User: The target is a DUF1207 domain-containing protein from unclassified Planctomycetota.

Target sequence: MPVRGTGDQERRWNFAARWLPGIPVERAEVRLTGTYRLRPGLYVGVEYNPLADDVGLLANWRVFDETEQRPMLMLGTSSDRIGTASGRAYYATIAKDLEQLIDLPIAPYFGTAYGEWDSKFELIGGLGIRWRSDLVSTHVYDGYNLHHMLDWYWDSDYRLGAVLAQQGDDYYAGVSVGVGL

Starting minibinder: MSRLERYRRQRREILREYYEAKAKVLDNGSGGADGDPKAPAAEALRASAENPSLYYYHRHRLRELRREYLQ

A model of the two together, with the target as the first chain:
Amino acid sequence: MPVRGTGDQERRWNFAARWLPGIPVERAEVRLTGTYRLRPGLYVGVEYNPLADDVGLLANWRVFDETEQRPMLMLGTSSDRIGTASGRAYYATIAKDLEQLIDLPIAPYFGTAYGEWDSKFELIGGLGIRWRSDLVSTHVYDGYNLHHMLDWYWDSDYRLGAVLAQQGDDYYAGVSVGVGL
Amino acid sequence: MSRLERYRRQRREILREYYEAKAKVLDNGSGGADGDPKAPAAEALRASAENPSLYYYHRHRLRELRREYLQ
């Protein structure tokens, strides 16, 4: 059976934009990212937050692939959580796609992150849900707040998303768009 | 080998193939730190969303196997 992404050059770049109008922290309001796959499982890039005039490093490393018996392990670094004005986060997470195991279209993840904004380790986690072959939601606990994203893959290269970001008692709705090249 | 043992072995093989195929999709995919930067682990579902045939093919195989077992 043909599998998308056969061949090393199919999609090496990922570009994305997220806009959360009205969110009170300038770094979070507009987020532009670009990453490059250096090798299987290793992605590096930059984040640009134009309203805060901020540029930061992104790196993600899938240390272990998911198998039937074990979860995927990811390590990475990025800007700290949504709502922080500065600082980086360093995180480790495990995730497992349970869809084919228990016939429910879910993928939980769990992990820990060190965030410079509060100088603390936090437990983080979340859940991905597939509603259709091309429609996935992600529900994320970042150690303080809960965020919800809904992504539509209008074709294999492009996605369009809705974001609901929690900041304390308030919620901020936004949009995102991404492309893999 | 009992019917149950054959079913469990064949199911495990299909699941192994699914996760191996997913790893290959992820190996050739763009990956990314979009959305919340701390949630790249949601990437597990992203591979299947970016390649729907991976999802439907293996789901179909598992359903066929279960149907055959329950006959």

All structures here are predicted, and the binding outcomes are computed from them rather than measured.

Rate Y19F+L45M as positive, negative, or null for affinity.

Advisor: Positive, the predictions say, so this mutant becomes the running best. In binder helix 2, Met45 keeps leucine's contacts with target Ala107, Gly128, Ile129 and Val136, reaches Ile106 and Arg130, and hydrogen-bonds to Arg130 through its backbone. In helix 1, Phe19 still lies against target Glu66, Thr67 and Glu68 but lacks tyrosine's bond to the Asp97 backbone. Flexible methionine may fit its largely nonpolar patch better, though neither mutation is tested alone.

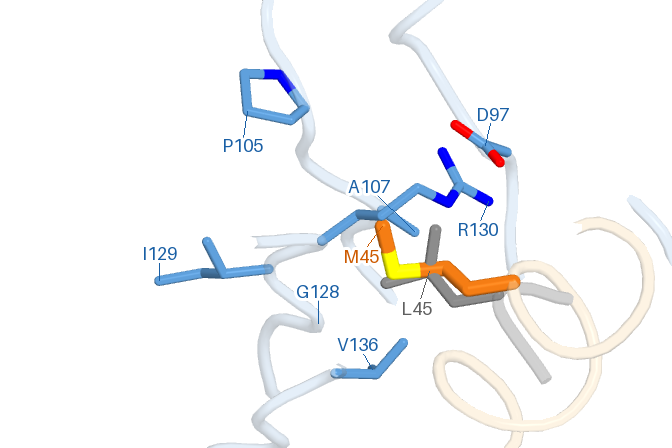
L45M near target Ala107, Ile129, Arg130 and Val136, with the old side chain gray, the new one orange and target residues blue. Each close-up shows one of several predicted models, with close polar atoms joined by dashes; the description keeps to bonds found in a majority of the models.

User: Does the N51H mutant bind the target more tightly than the running best does?

Advisor: No, it is predicted to bind less tightly. Asn51, in the loop before binder helix 3, only grazes target Met1, whereas histidine rests on Thr6. Binder Glu43, Met45 and Ser48 each lose some packing, which may outweigh the new contact.

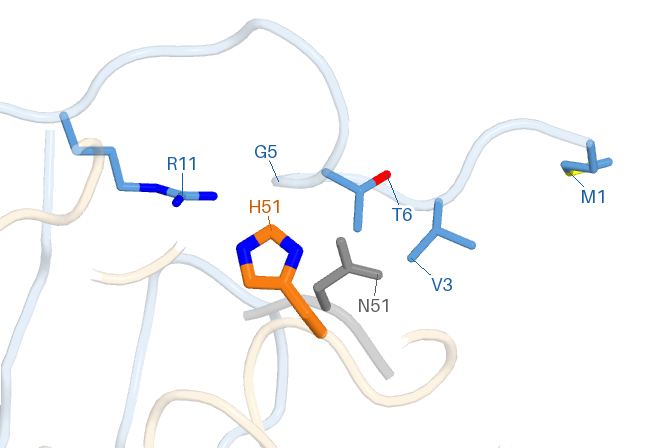
N51H beside target Met1 and Thr6.

User: Verdict on D34E+P52E+Y56Q?

Advisor: Detrimental, as modelled. In the binder's long loop, Glu34 turns a packing contact with target Arg159 into a salt bridge. In helix 3, Glu52 engages target Arg130 and Ser133, where proline hardly reached, but Gln56 loses tyrosine's contact with Ser133. The binder also shifts and lets go of target Leu101, so the cause is hard to assign.

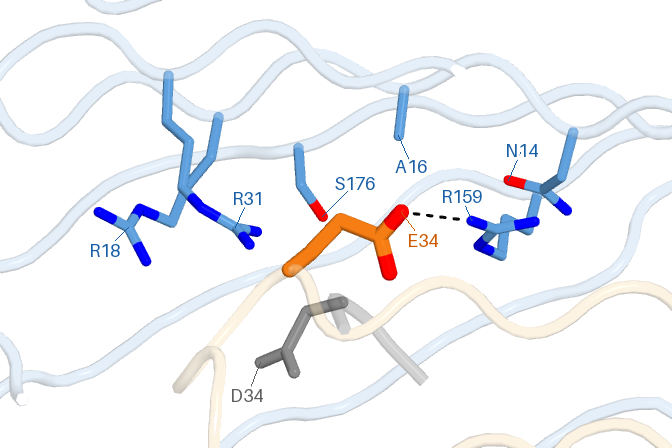
D34E near target Arg159 and Ser176, with the old binder laid onto the new pose.

User: What's the likely effect of E43R?

Advisor: Likely a large loss in predicted binding. Glu43, in binder helix 2, forms a salt bridge with target Arg62 and leans on Met72. Arginine does neither, merely brushing target Tyr43. Reversing the charge probably replaces attraction to Arg62 with repulsion.

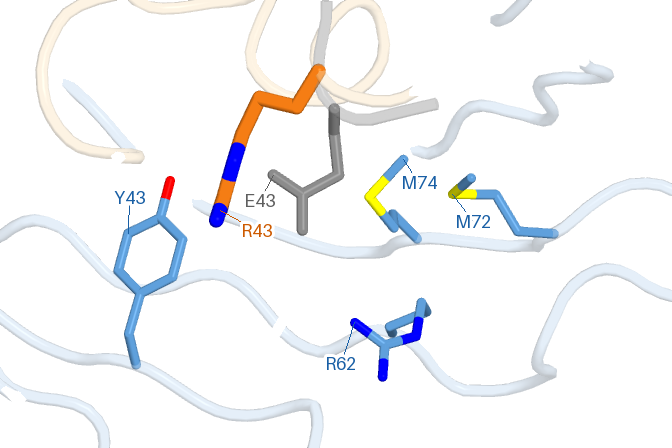
E43R among target Tyr43, Arg62 and Met72.

User: Rate R12M as positive, negative, or null for affinity.

Advisor: Negative, by prediction. Met12 in binder helix 1 settles against target Glu68, which arginine only skims. Removing a positive charge near that acid may hurt, as may the lost hydrogen bond between binder Ser48 and target Arg130, but the contacts give no clear explanation.

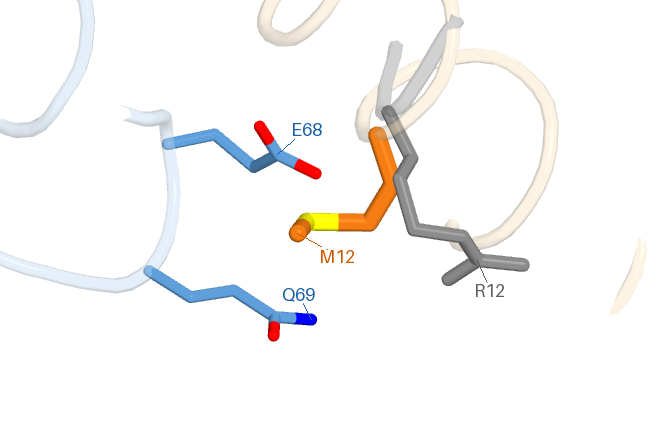
R12M beside target Glu68 and Gln69.

User: Does P40R bind more tightly than the running best?

Advisor: No, weaker binding is expected. Pro40, at the start of binder helix 2, sits against target Thr93, Ala95 and Tyr109; arginine trades these for Met74. The binder's Asn28 to Ser30 stretch also loses backbone hydrogen bonds to target Arg37 and Arg11. A compact ring seems to suit this surface better than a long, charged chain.

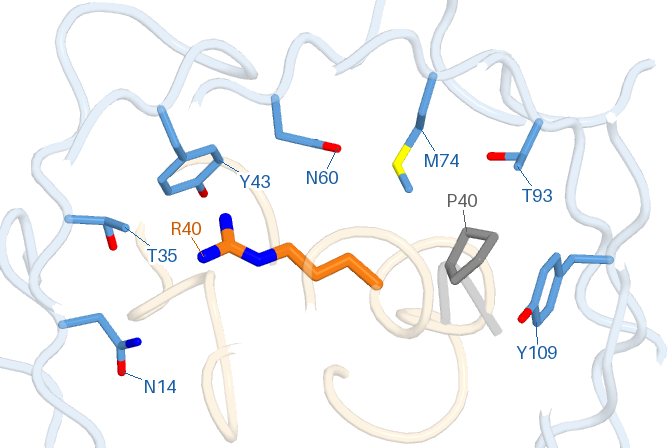
P40R with target Met74, Thr93 and Tyr109.

User: Verdict on A44L?

Advisor: Beneficial in the predictions, and it is carried forward. Ala44, in binder helix 2, scarcely reaches the surrounding target residues. Leucine packs against Glu66, Met72, Ala95, Lys96 and Asp97 there. It probably fills spare room, meeting both nonpolar side chains and the carbon portions of charged ones.

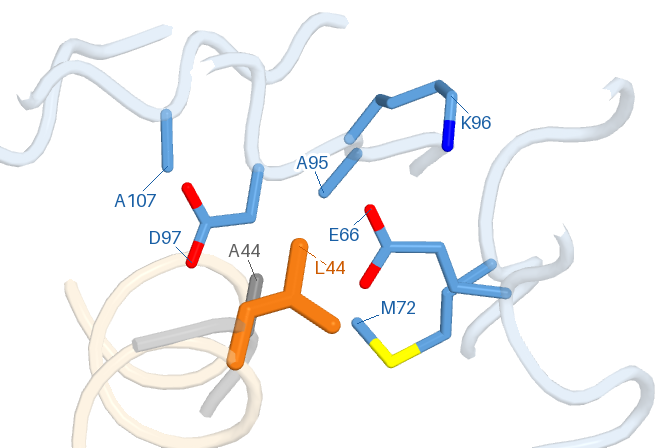
A44L among target Glu66, Met72, Ala95, Lys96 and Asp97.

User: What's the likely effect of F19H?

Advisor: Likely a loss in computed binding. Histidine touches the same target residues from helix 1 as phenylalanine does: Glu66, Thr67 and Glu68. A smaller, more polar ring may cover them less well. Nearby, binder Leu15 also loses its contact with target Leu101.

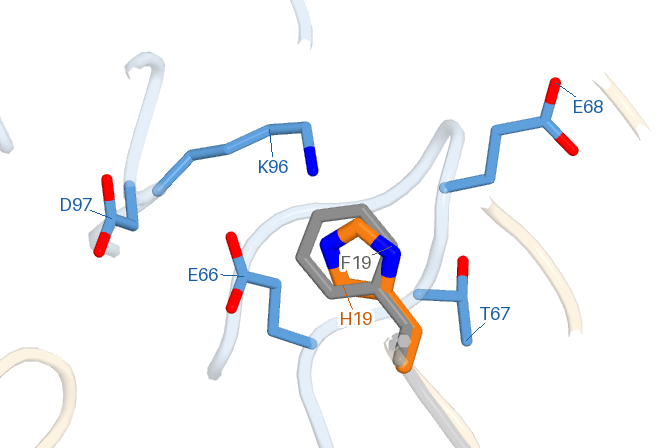
F19H against target Glu66, Thr67 and Glu68.

User: Rate F19Y+V25I as positive, negative, or null for affinity.

Advisor: Negative, as predicted from the structure. Both mutations lie in binder helix 1. Tyr19 keeps the ring's packing and regains the bond to target Asp97's backbone, while Ile25 meets target Thr6 where valine only brushed Gly7. However, binder Arg11 loses its bond to target Leu101, and binder Lys22 its salt bridge with target Glu66. Either mutation could be responsible.

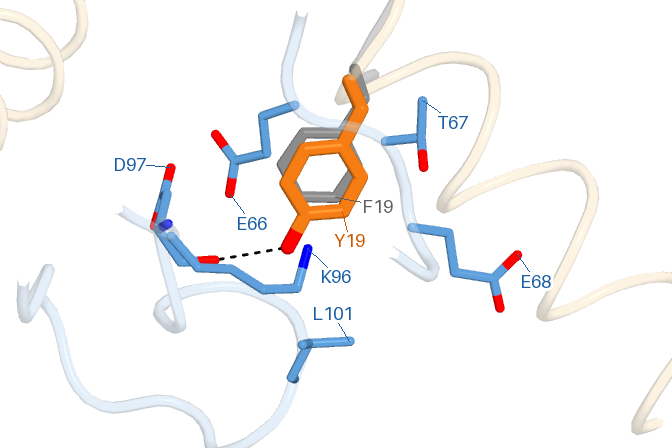
F19Y near target Glu66, Thr67, Glu68 and Asp97.

User: Does Y18P+A41I bind more tightly than the running best?

Advisor: No, it is modelled to bind far less tightly. Binder Pro18 loses tyrosine's contact with target Gln100, and proline, lacking a backbone NH, may distort helix 1. In helix 2, Ile41 extends alanine's contact with target Tyr109 to Pro108, Gly126 and Leu127. Proline is a plausible culprit, but crowding by isoleucine cannot be excluded.

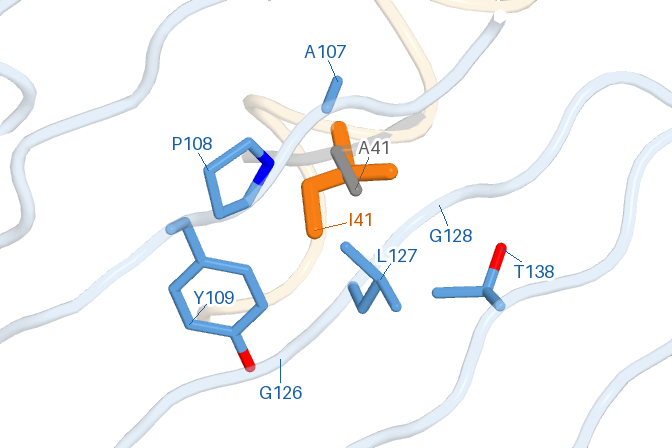
A41I among target Pro108, Tyr109, Gly126 and Leu127.

User: Verdict on D34M+K38M+A39N?

Advisor: Beneficial by prediction, so all three loop mutations join the running best. Binder Met34 exchanges a backbone bond to target Arg31 for one to Asn60 and lies against Tyr43, Asn60 and Met74. Binder Met38 gives up lysine's contacts, including a salt bridge with target Asp151, to settle among Arg81, Tyr91, Val140 and Asp142. Binder Asn39 hydrogen-bonds to target Thr138 and touches Val140, whereas alanine made little contact. Uncharged side chains may suit these partly nonpolar strands, though the credit belongs to the set.

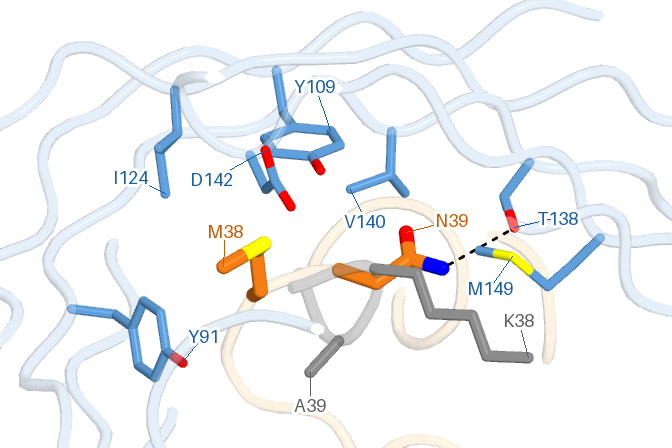
K38M+A39N near target Tyr91, Thr138 and Val140, with the old binder laid onto the new pose.

User: What's the likely effect of A41Q+E50L?

Advisor: Likely a large loss in modelled binding. In binder helix 2, Gln41 keeps alanine's contact with target Tyr109 and bonds to the Ala107 backbone. Binder Leu50 abandons glutamate's salt bridge with target Arg11 for packing against Ile129 and Arg130. The binder moves and loses target Leu101, perhaps through the added bulk, the missing charge or both.

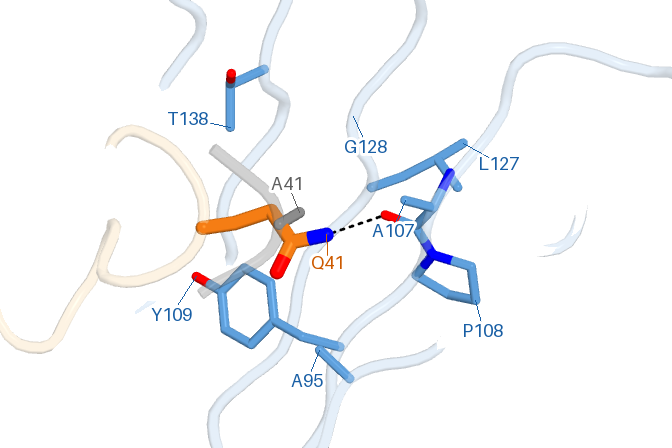
A41Q beside target Ala107 and Tyr109.

User: Rate D36N+A49T as positive, negative, or null for affinity.

Advisor: Null, the predictions suggest, so neither is kept. In the binder loop, Asn36 gains a hydrogen bond to target Arg31, where aspartate made only glancing contacts. In helix 2, Thr49 retains the backbone bond to target Ser133 and the contact with Tyr153 but loses Asp134. These small changes may cancel.

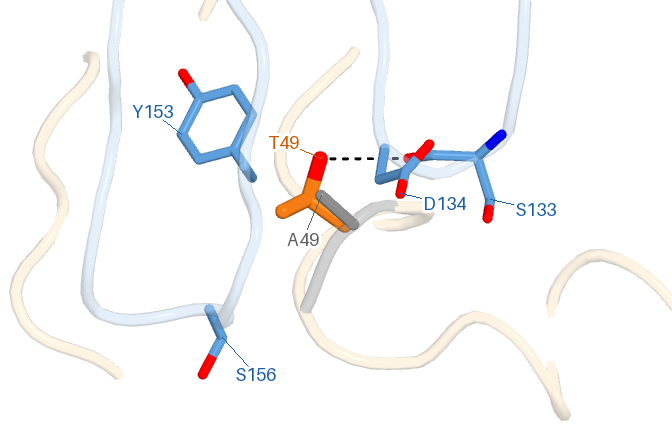
A49T near target Ser133, Asp134 and Tyr153.

User: Does G31D bind more tightly than the running best?

Advisor: No, it is expected to bind about as tightly, and glycine stays. Binder Asp31 reaches from the loop to target Tyr43 and Asn60, hydrogen-bonding to the latter, where glycine offered almost nothing. But binder Met34 loses those same partners, so one loop residue appears simply to replace another.

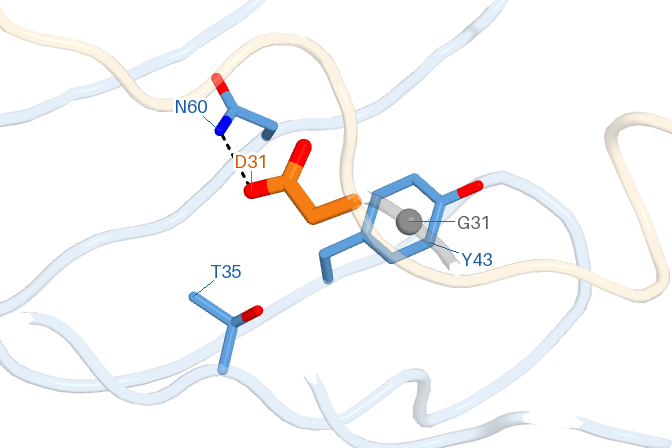
G31D with target Thr35, Tyr43 and Asn60.

User: Verdict on Y18H+P40Y+P52Q?

Advisor: Strongly detrimental, as computed. Binder His18 still meets target Gln100, and binder Gln52 reaches target Arg130 and Ser133 more fully than proline. Binder Tyr40 keeps target Thr93 and Tyr109 but swaps Met74 and Ala95 for Tyr91 and Ile124. The pose changes, pulling binder Leu15 off target Gln100 and Leu101. Trouble from replacing Pro40 would agree with P40R, though this mutant cannot isolate it.

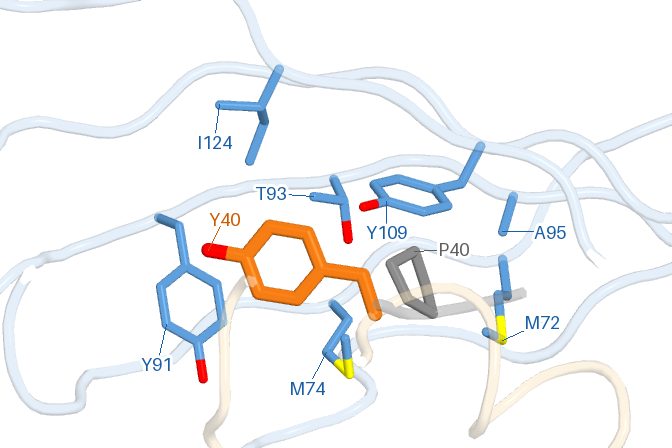
P40Y among target Tyr91, Thr93, Tyr109 and Ile124.

User: What's the likely effect of L15V?

Advisor: Likely a large drop in predicted binding. Leu15 in binder helix 1 spans target Glu68, Gln100 and Leu101, and the shorter valine misses Leu101. The binder shifts, its Arg11 losing the bond to that residue's backbone and its Tyr18 leaving target Gln100. Leucine's reach probably anchors this part of the helix, and valine is also less favorable in helices.

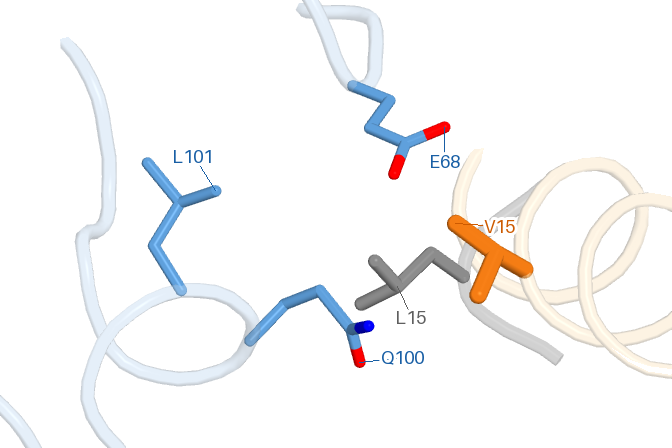
L15V against target Glu68, Gln100 and Leu101.

User: Rate S30T+A41V as positive, negative, or null for affinity.

Advisor: Null in the predictions, leaving the running best unchanged. In the binder loop, Thr30 touches target Arg11 and Gly180 just as serine does. In helix 2, Val41 adds target Ala107 to its Tyr109 contact, while binder Met45 loses target Ile106. A modest enlargement at position 41 seems tolerated, at least in this pairing.

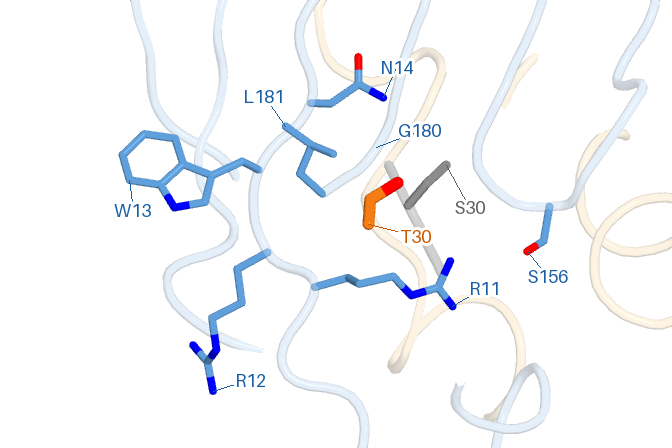
S30T near target Arg11 and Gly180.

User: Does D27N bind more tightly than the running best?

Advisor: No, about as tightly by prediction, so it is not adopted. Asp27, near the end of binder helix 1, forms a salt bridge with target Arg62 but sits close to the like-charged Asp65. Asparagine hydrogen-bonds to both and stays against target Pro40, though the backbone bond to Arg37 disappears. Lost attraction and relieved repulsion plausibly balance.

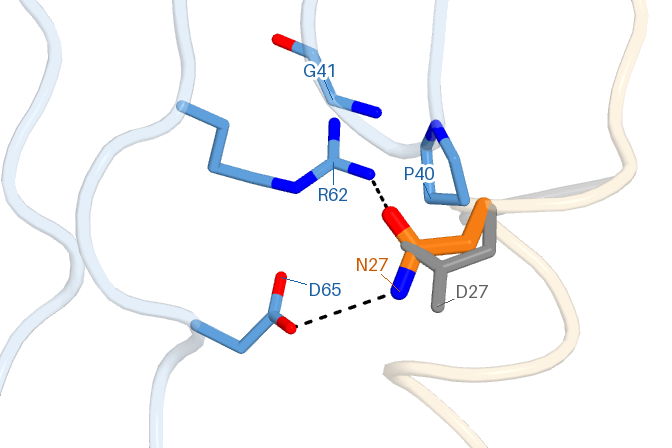
D27N among target Pro40, Arg62 and Asp65.

User: Which design is best overall?

Advisor: The one carrying Y19F+D34M+K38M+A39N+A44L+L45M, which is predicted to bind far better than the starting design, with a confidently modelled interface.

Its sequence: MSRLERYRRQRREILREYFEAKAKVLDNGSGGAMGDPMNPAAELMRASAENPSLYYYHRHRLRELRREYLQ

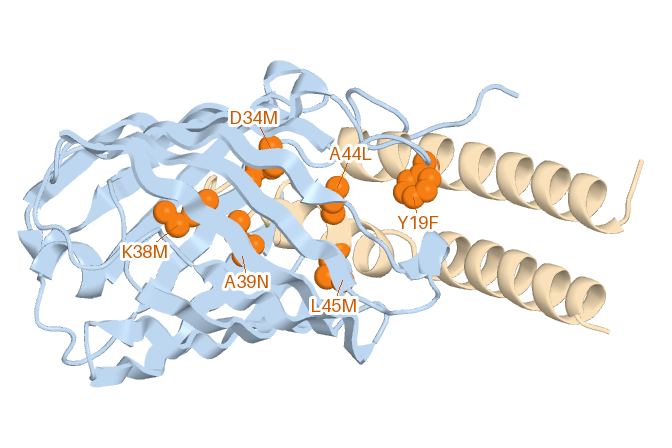
The whole final complex, with the target pale blue, the binder pale orange and side chains that differ from the start as orange spheres.

User: What does this target want from a binder?

Advisor: On binder helix 1, the predictions favor leucine at 15, long enough to reach target Leu101, and phenylalanine over histidine at 19, against target Glu66 to Glu68. Many weaker mutants lose a contact with Leu101.

On helix 2, they favor compact proline at 40, an acid at 43 facing target Arg62, and a nonpolar side chain of leucine's size at 44, beside target Met72 and Ala95. Methionine at 45, near target Ile129 and Val136, is favored as part of a pair of mutations. Likewise, binder Met34, Met38 and Asn39 are favored as a set, laying the loop across the target's strands.

The predictions argue against shortening binder Leu15, reversing the charge of Glu43, replacing Pro40 with something bulky, or introducing Met12 or His51. Less certainly, since the evidence comes from combined mutations, they favor keeping binder Tyr18, Glu50 and a small residue at 41. An added hydrogen bond or contact tends to bring little predicted benefit when it displaces ones the binder already has.